Student: The target is 4a-hydroxytetrahydrobiopterin dehydratase from Celerinatantimonas: MAKNEQIKANALDQSQISQLLSHLDHWQLQQVDNASRLVKKYRCTQFADAMLLANQIANMAQLENHHPRLTIQSQWVQVVWWSESCQGLTEMDFIMAARCDELAERNVG

The starting antibody Fv, numbered sequentially along each chain, is: VH: EVQLVESGGGLVQPGGSLRLSCAASGFTPSGNYMHWVRQAPGKGLEWVASINLLSGSTSYADSVKGRFTISADTSKNTAYLQMNSLRAEDTAVYYCARRRIKIVDGGIYAVMAYWGQGTLVTVSS VL: DIQMTQSPSSLSASVGDRVTITCRASQSIGRYLAWYQQKPGSAPSLLIYSASTLQSGVPSRFSGSRSGTDFTLTISSLQPEDFATYYCQQSYHGSLWTFGQGTKVEIK

Folding the sequences together gives this model.
């Protein structure tokens, strides 16, 4: 084999992930479809609060052109970040997770 | 307004115990750490202990491991520092502090954004 | 453990002087370095985070820079209210923190 099969993706390694995760509160790592993902569930008082938070996250995601999976239930929103292009996590996923926390803090107060 | 108020300081003999409290207002308990940082008279700042108010996860400086225990009561929005086997070198003003996560283009950074006024612990015969 | 070596331990300067304070980390910490100011009788306050980003409300005469593991706080034109002790602080891991020993700045 004379040449590389694949251009190296810019996904973070485990050491980088661990260090960045130490700067977040209660985000968890999960393996989904052989890719690392950041997951957090936000508890909400009622469905309208869950929908408000979900819409705020969606608007932010559109402005940043980086999109999460959102799951909305009567009293919670689950948010999942990952980078499809590298099938893993990048620094942007951690930045977006921190921005979600900022949005959630505004709604509590 | 976010406020942190320490209490429980005082004079104690070597080998004695004290319990410090840090009452917080204007915070939600969600997503926050509480930290204790001390400063001996005329000396610099030394981080002592941290607790995540939601998960209960704790960290300690080597100088206090085994002697100090940090805890929290989220229903009262209060963190505690139980100090046992006190030594003269534990004499200091004890501050409680809260971290915030700053987002700067390209990264996320924890900083000690809020500090209480401090409570004095004096350990002497 | 990450050690922070801060220098000088004290200095005297006149109003209008340029003042430089340095911190060295014992290992790479990237930009996970903050600077705090502490005035006598008060708790510390945040000046700079991410090595060079000014906290809101901090005057522009304060600046921070990084070269590898060496970090610098500069006050471009010292003012009377800048009499204080300054601390660097690493936060490479978000819950395990080390302060430098401090630099006391006295105004002549």

Tutor: Every structure and binding outcome here is a model's prediction, not a measurement.

Student: The first mutant has heavy-chain Y to K at position 33 and light-chain Y to F at 92. Y33 rests against target D25, while Y92 packs on target Q19 and hydrogen-bonds through its backbone to Q19 and H23. Does this compromise binding?

Tutor: Yes, severely, in the prediction. F92 keeps those contacts, but K33 only grazes target S22 and D25. The lost ring at 33 is the likelier cause, though neither mutation is tested alone.

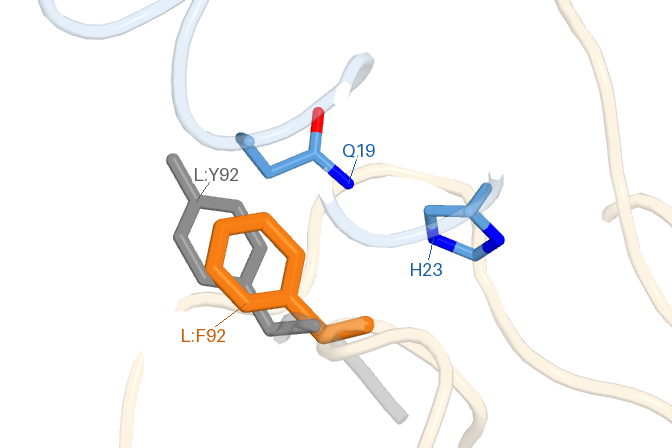
Light-chain Y to F at 92 beside target Q19 and H23, with the old side chain gray, the new orange and target residues blue. In every panel, a dashed line is a polar contact in that particular model; some don't hold up in repeat predictions, and the text doesn't count them.

Student: Next come heavy-chain P to S at 29, and light-chain Y to R at 32 and H to Y at 93. P29 has no steady contact, Y32 hydrogen-bonds to target Q19 and packs on Q19 and H23, and H93 touches target S22. Is this a weaker binder?

Tutor: Yes, much weaker, as modelled. The mutant has no reliable placement on the target, so contacts cannot explain the result.

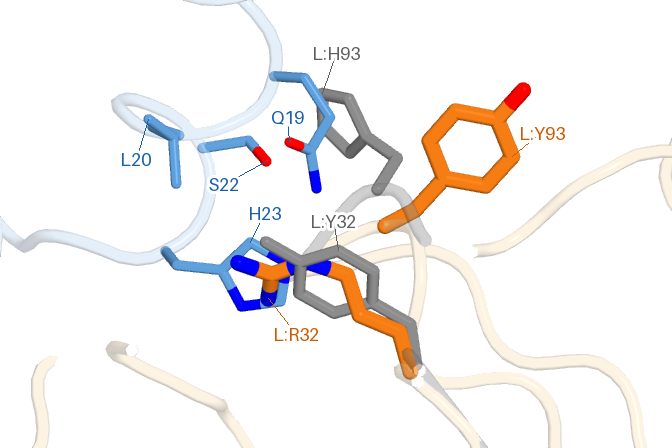
Light-chain Y to R at 32 and H to Y at 93, overlaid on the earlier pose near target Q19, S22 and H23.

Student: What is the expected effect of heavy-chain L to R at 54 and G to S at 106? L54 lies against target H26, and G106 skims target E91 and I95.

Tutor: They are expected to enhance binding, and this becomes the reference. R54 hydrogen-bonds to the H26 backbone and reaches target Q28, while S106 remains peripheral. Arginine's reach may help, but the credit belongs to the pair.

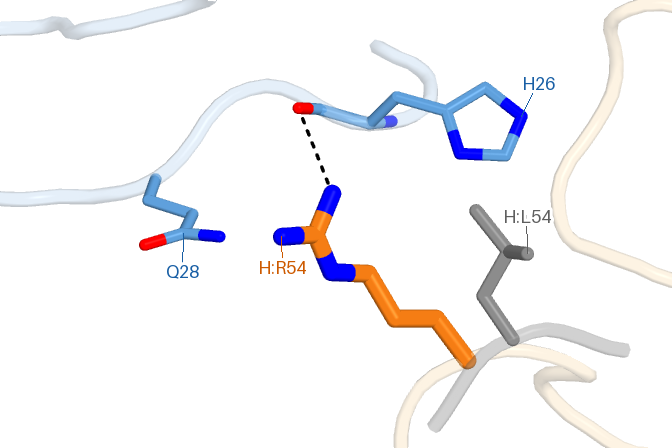
Heavy-chain L to R at 54 near target H26 and Q28, with the old binder overlaid on the new pose.

Student: Would I regret ordering heavy-chain R to K at 99 with S to V at 106? R99 salt-bridges target D25, packs on H23 and hydrogen-bonds to the S22 and L24 backbone; S106 skims E91 and I95.

Tutor: Probably; predicted binding gets far worse. V106 packs on I95. K99 keeps the salt bridge, but its backbone partner is now H23. Charge alone seems insufficient: arginine's branched tip can span acceptors that lysine cannot.

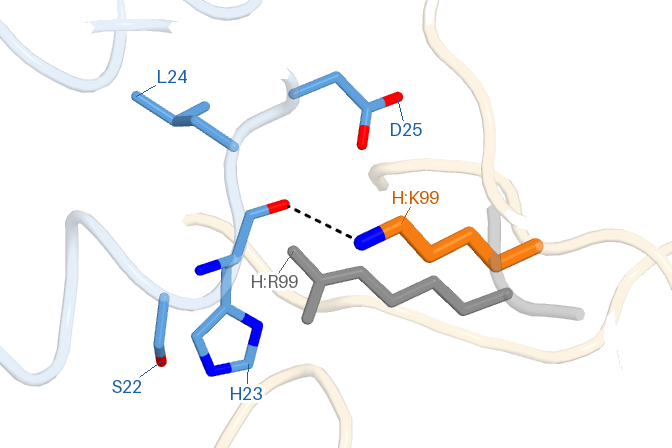
Heavy-chain R to K at 99 beside target S22, H23, L24 and D25.

Student: Take heavy-chain I to V at 103 and light-chain Y to S at 92. I103 packs on the target's A98, R99 and E102, and Y92 on its Q19. Is the binder less effective?

Tutor: Yes, it is predicted to be less effective. V103 keeps its partners, and heavy-chain D105 gains a salt bridge to target R99. S92 retains the backbone bonds but loses the packing, and light-chain Y32 loses its bond to Q19. Looser contact around Q19 may be the cost.

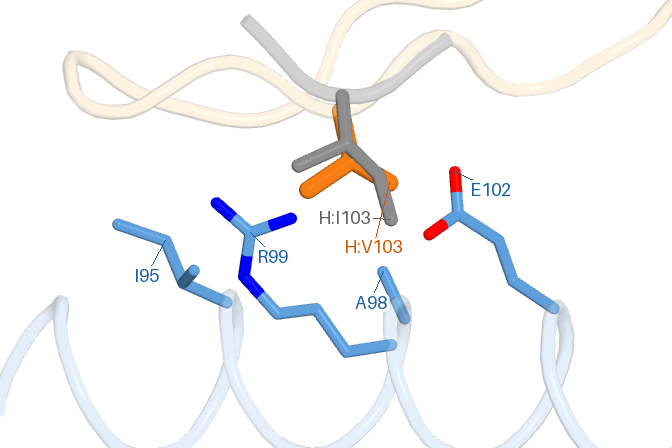
Heavy-chain I to V at 103 beside target A98, R99 and E102.

Student: Characterise heavy-chain N to D at 52, R to K at 54 and I to T at 101. In the reference, N52 has no steady contact, R54 engages target H26 and Q28, and I101 packs on target H23.

Tutor: Improved binding is predicted, making this the reference. D52 hydrogen-bonds to H26, K54 packs on it, and T101 hydrogen-bonds to the H23 backbone. These polar matches plausibly outweigh losing R54's bond and heavy-chain N32's packing on target D25.

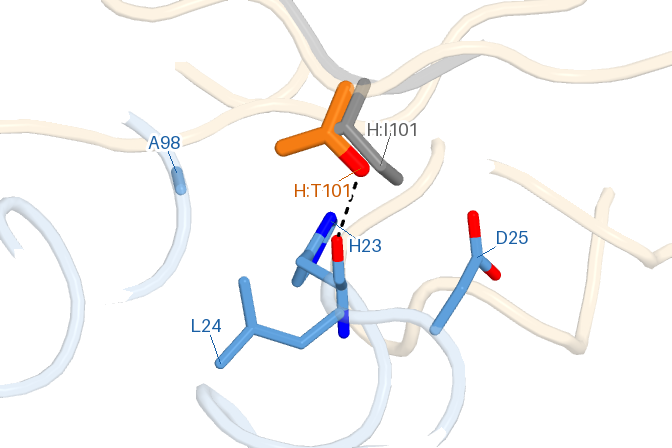
Heavy-chain I to T at 101 near target H23, L24, D25 and A98.

Student: Do light-chain S to D at 91 and Y to T at 92 compromise binding? Both old residues bond to target H23 through their backbones, and Y92 also bonds to and packs on Q19.

Tutor: Yes, badly, the model says. D91 keeps its bond, but T92 only brushes target Q19, S22 and H23. A short, branched side chain may hold this loop poorly against the helix.

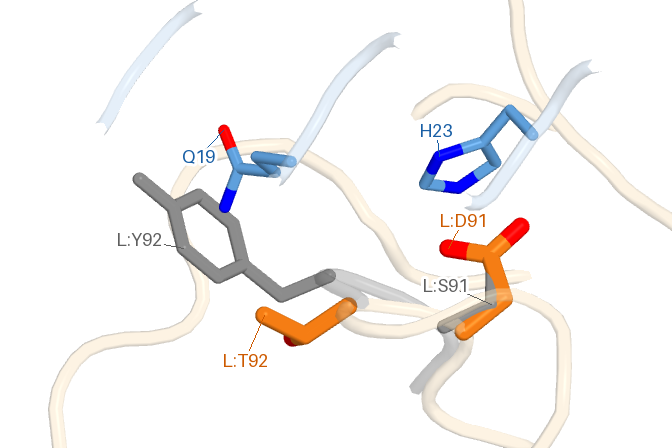
Light-chain S to D at 91 and Y to T at 92 beside target Q19 and H23.

Student: Do heavy-chain S to M at 30 and light-chain G to N at 94 make a weaker binder? S30 touches target D101, and G94's backbone hydrogen-bonds to target S22.

Tutor: Yes, a far weaker one by prediction. M30 finds no steady partner, N94 merely packs on S22, and light-chain H93 loses its packing on target Q19. Glycine may allow a backbone shape that the S22 bond requires.

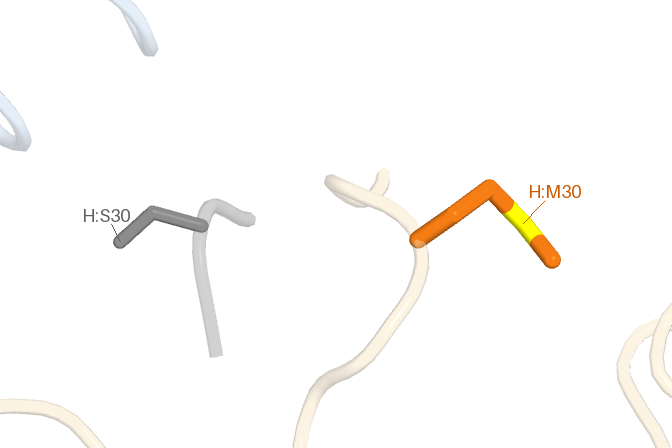
Heavy-chain S to M at 30, with the old binder overlaid on the new pose and no target residue close enough to show.

Student: What should I expect from heavy-chain L to T at 53 and V to T at 104? Neither old residue steadily touches the target.

Tutor: Expect enhanced binding; this is now the reference. T53 stays out of contact and T104 only grazes target I95, so the contacts leave the gain unexplained.

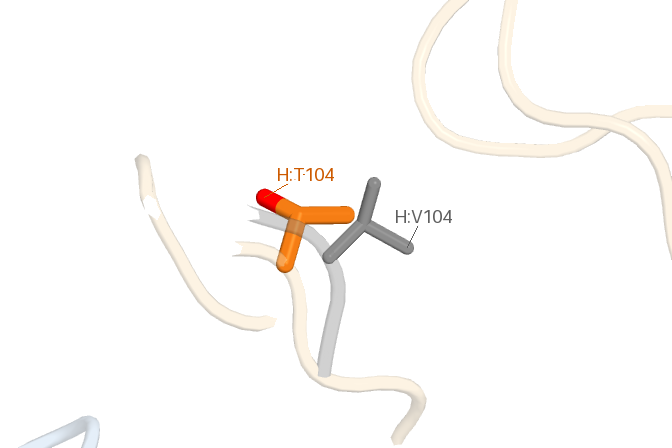
Heavy-chain V to T at 104, with no target residue close enough to show.

Student: Would I regret heavy-chain I to K at 103 with light-chain G to E at 94? I103 lies on the target's A98, R99 and E102, and G94 bonds to its S22.

Tutor: Probably; computed binding drops sharply, and no dependable pose emerges. Putting charges into a packing site and a glycine position could each be disruptive.

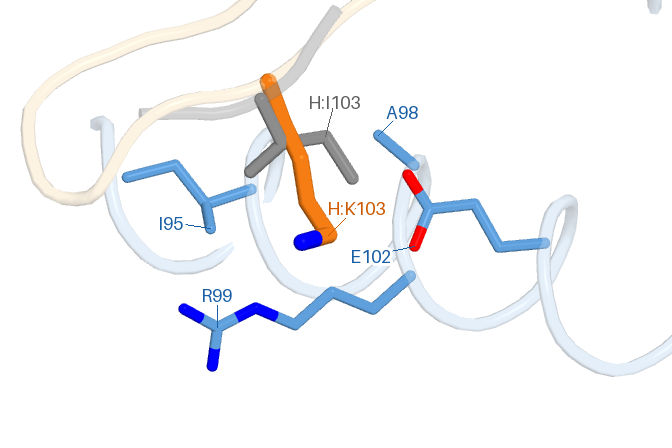
Heavy-chain I to K at 103 beside target A98, R99 and E102.

Student: Do heavy-chain F to W at 27 and K to L at 54 render it less effective? F27 packs on target E105, V108 and G109, and K54 on target H26.

Tutor: No, it is modelled as about equally effective, and the reference stays. L54 still packs on H26, while W27 makes no steady contact. Unless the effects cancel, neither F27's packing nor a charge at 54 seems essential.

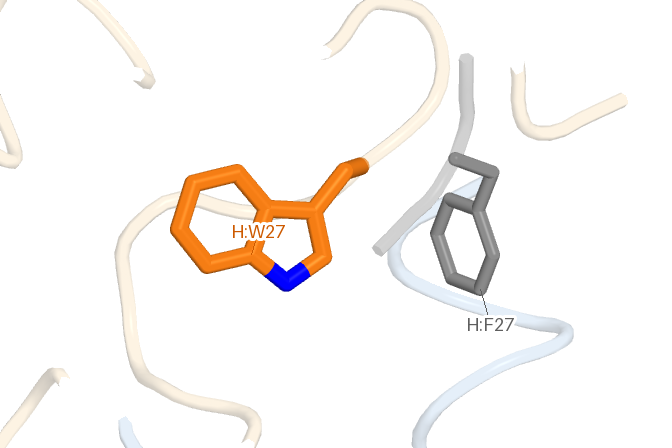
Heavy-chain F to W at 27, with the old binder overlaid on the new pose and no target residue close enough to show.

Student: Characterise heavy-chain G to S at 31 and A to K at 110, with light-chain Y to K at 92. G31 skims target D25, while A110 and Y92 both bond to H23 through their backbones and pack on H23 and Q19 respectively.

Tutor: Greatly impaired binding is predicted. S31 loses contact and K92 loses the packing. K110 bonds to the H23 backbone and salt-bridges D25, and heavy-chain I108 reaches target A98. However, heavy-chain R99 and T101 lose their bonds to the target's backbone, so the lysine at 110 may crowd an established network.

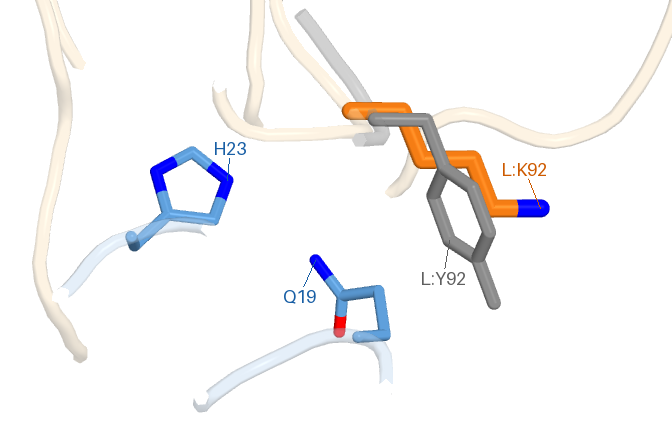
Light-chain Y to K at 92 beside target Q19 and H23.

Student: Does heavy-chain R to Y at both 99 and 100, with I to M at 103, compromise binding? The arginines salt-bridge target D25 and E105 respectively, and I103 packs on the helix around target A98.

Tutor: Yes, heavily, in the prediction, and the pose is too uncertain to read. Tyrosine cannot form either salt bridge, which is a plausible cause.

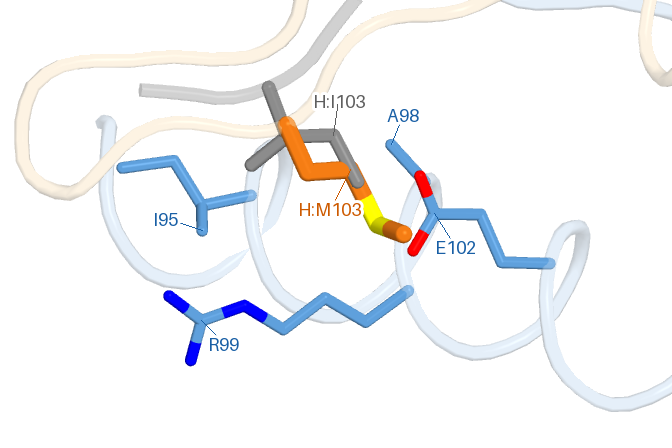
Heavy-chain I to M at 103, overlaid on the earlier pose near target A98, R99 and E102.

Student: Is it weaker with heavy-chain F to Y at 27 and light-chain Y to H at 32? F27 covers target E105, V108 and G109; Y32 bonds to target Q19 and packs on Q19 and H23.

Tutor: Yes, weaker as computed. Y27 touches only E105. H32 keeps the bond and H23 contact but stops packing on Q19, while heavy-chain I108 gains target L20. Since tryptophan at 27 seems tolerated, I suspect the smaller ring at 32.

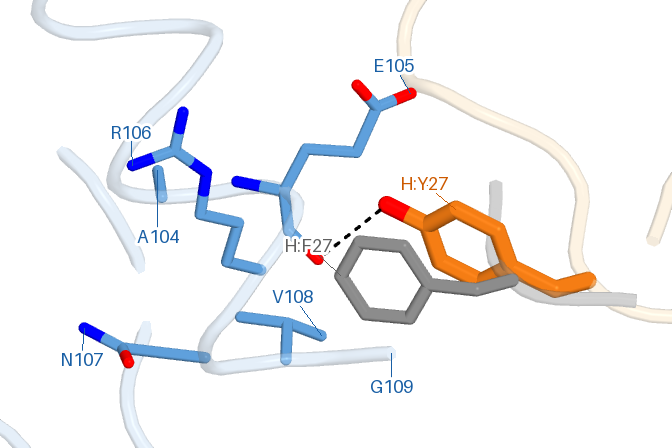
Heavy-chain F to Y at 27 near target E105, V108 and G109.

Student: What is expected of light-chain Y to M at 32 and G to A at 94? The old residues hydrogen-bond to target Q19 and S22 respectively, and Y32 also packs on Q19 and H23.

Tutor: They are expected to diminish binding greatly. M32 packs on Q19 and H23, and A94 on S22 and H23, but both hydrogen bonds disappear. Packing apparently cannot replace them, even with heavy-chain D105 salt-bridging target R99.

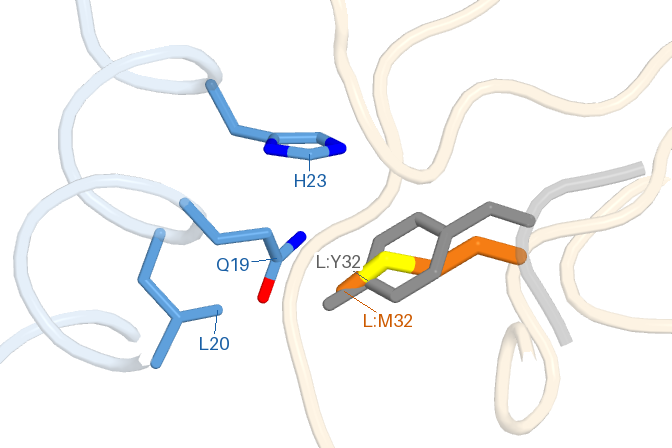
Light-chain Y to M at 32 beside target Q19, L20 and H23.

Student: Would I regret heavy-chain R to K at 100, with light-chain S to P at 91 and H to Q at 93? R100 salt-bridges target E105, S91's backbone bonds to target H23, and H93 packs on target Q19.

Tutor: Probably; predicted binding gets worse. K100 keeps the bridge, but P91 only packs on H23, Q93 hardly makes contact, and light-chain Y92 loses its backbone bonds. Proline may distort the loop. Heavy-chain Y33 and I108 gain packing, while F27 loses some.

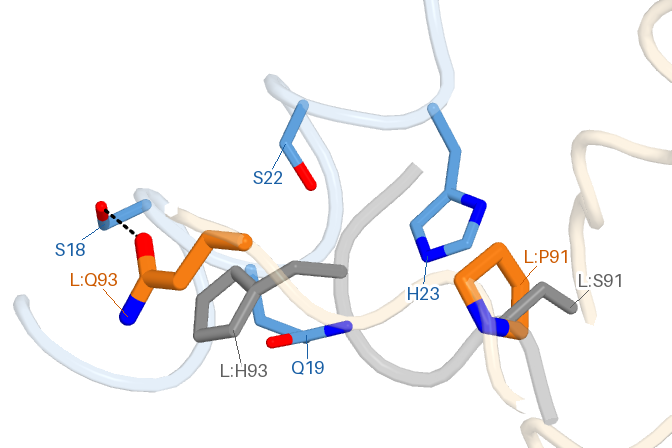
Light-chain S to P at 91 and H to Q at 93 near target S18, Q19, S22 and H23.

Student: Do light-chain Y to T at 32 and G to Y at 94 render it less effective? Again, the old residues bond to target Q19 and S22.

Tutor: Yes, far less effective, as modelled. T32 touches only target H23, and Y94 has no steady contact. Heavy-chain I108 gains target L20, but heavy-chain A110 and light-chain Y92 lose their bonds to H23, suggesting that the disturbance spreads across both chains.

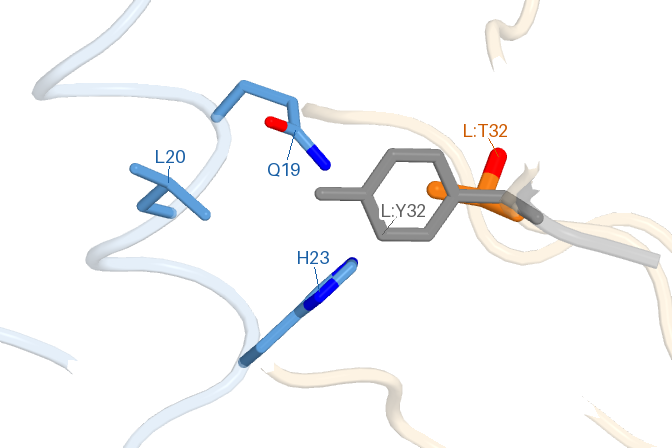
Light-chain Y to T at 32 beside target Q19, L20 and H23.

Student: Which design is best overall?

Tutor: The reference carrying heavy-chain D52, T53, K54, T101, T104 and S106, with the light chain unchanged. It is predicted to bind far better than the start, with a confidently modelled interface: VH: EVQLVESGGGLVQPGGSLRLSCAASGFTPSGNYMHWVRQAPGKGLEWVASIDTKSGSTSYADSVKGRFTISADTSKNTAYLQMNSLRAEDTAVYYCARRRTKITDSGIYAVMAYWGQGTLVTVSS VL: DIQMTQSPSSLSASVGDRVTITCRASQSIGRYLAWYQQKPGSAPSLLIYSASTLQSGVPSRFSGSRSGTDFTLTISSLQPEDFATYYCQQSYHGSLWTFGQGTKVEIK

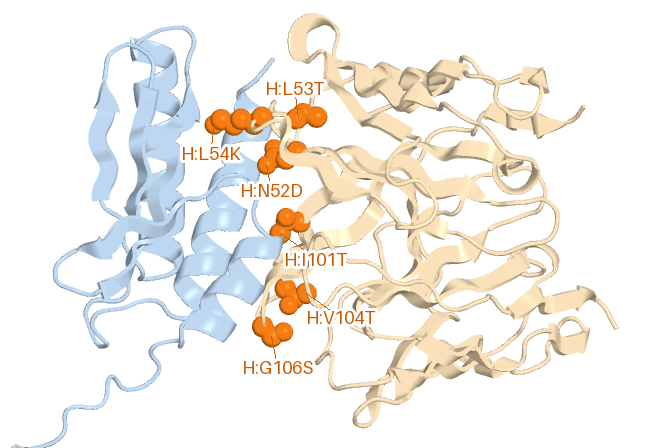
The final complex, with the target pale blue, the binder pale orange and side chains that differ from the start as orange spheres.

Student: What does this target want from a binder?

Tutor: The predictions favor a hydrogen-bond network along target Q19 to H26, centred on H23. On the heavy chain, that means arginine at 99 for D25 and the nearby backbone, threonine at 101 and alanine at 110 for H23, and aspartate at 52 for H26. Position 54 appears more permissive.

They also favor a positive heavy-chain residue at 100 facing target E105, and hydrophobic isoleucines at 103 and 108. The first lies against the target's A98, R99 and E102, the second against its H23, L24, F94 and I95.

On the light chain, they favor tyrosines at 32 and 92 around Q19, serine at 91 and glycine at 94. Every mutant altering one of these is predicted to bind worse, although mutations always come in groups, so individual roles remain inferences. Avoid reshaping that light-chain loop, crowding heavy-chain R99, or trading the network's hydrogen bonds for packing or an extra salt bridge.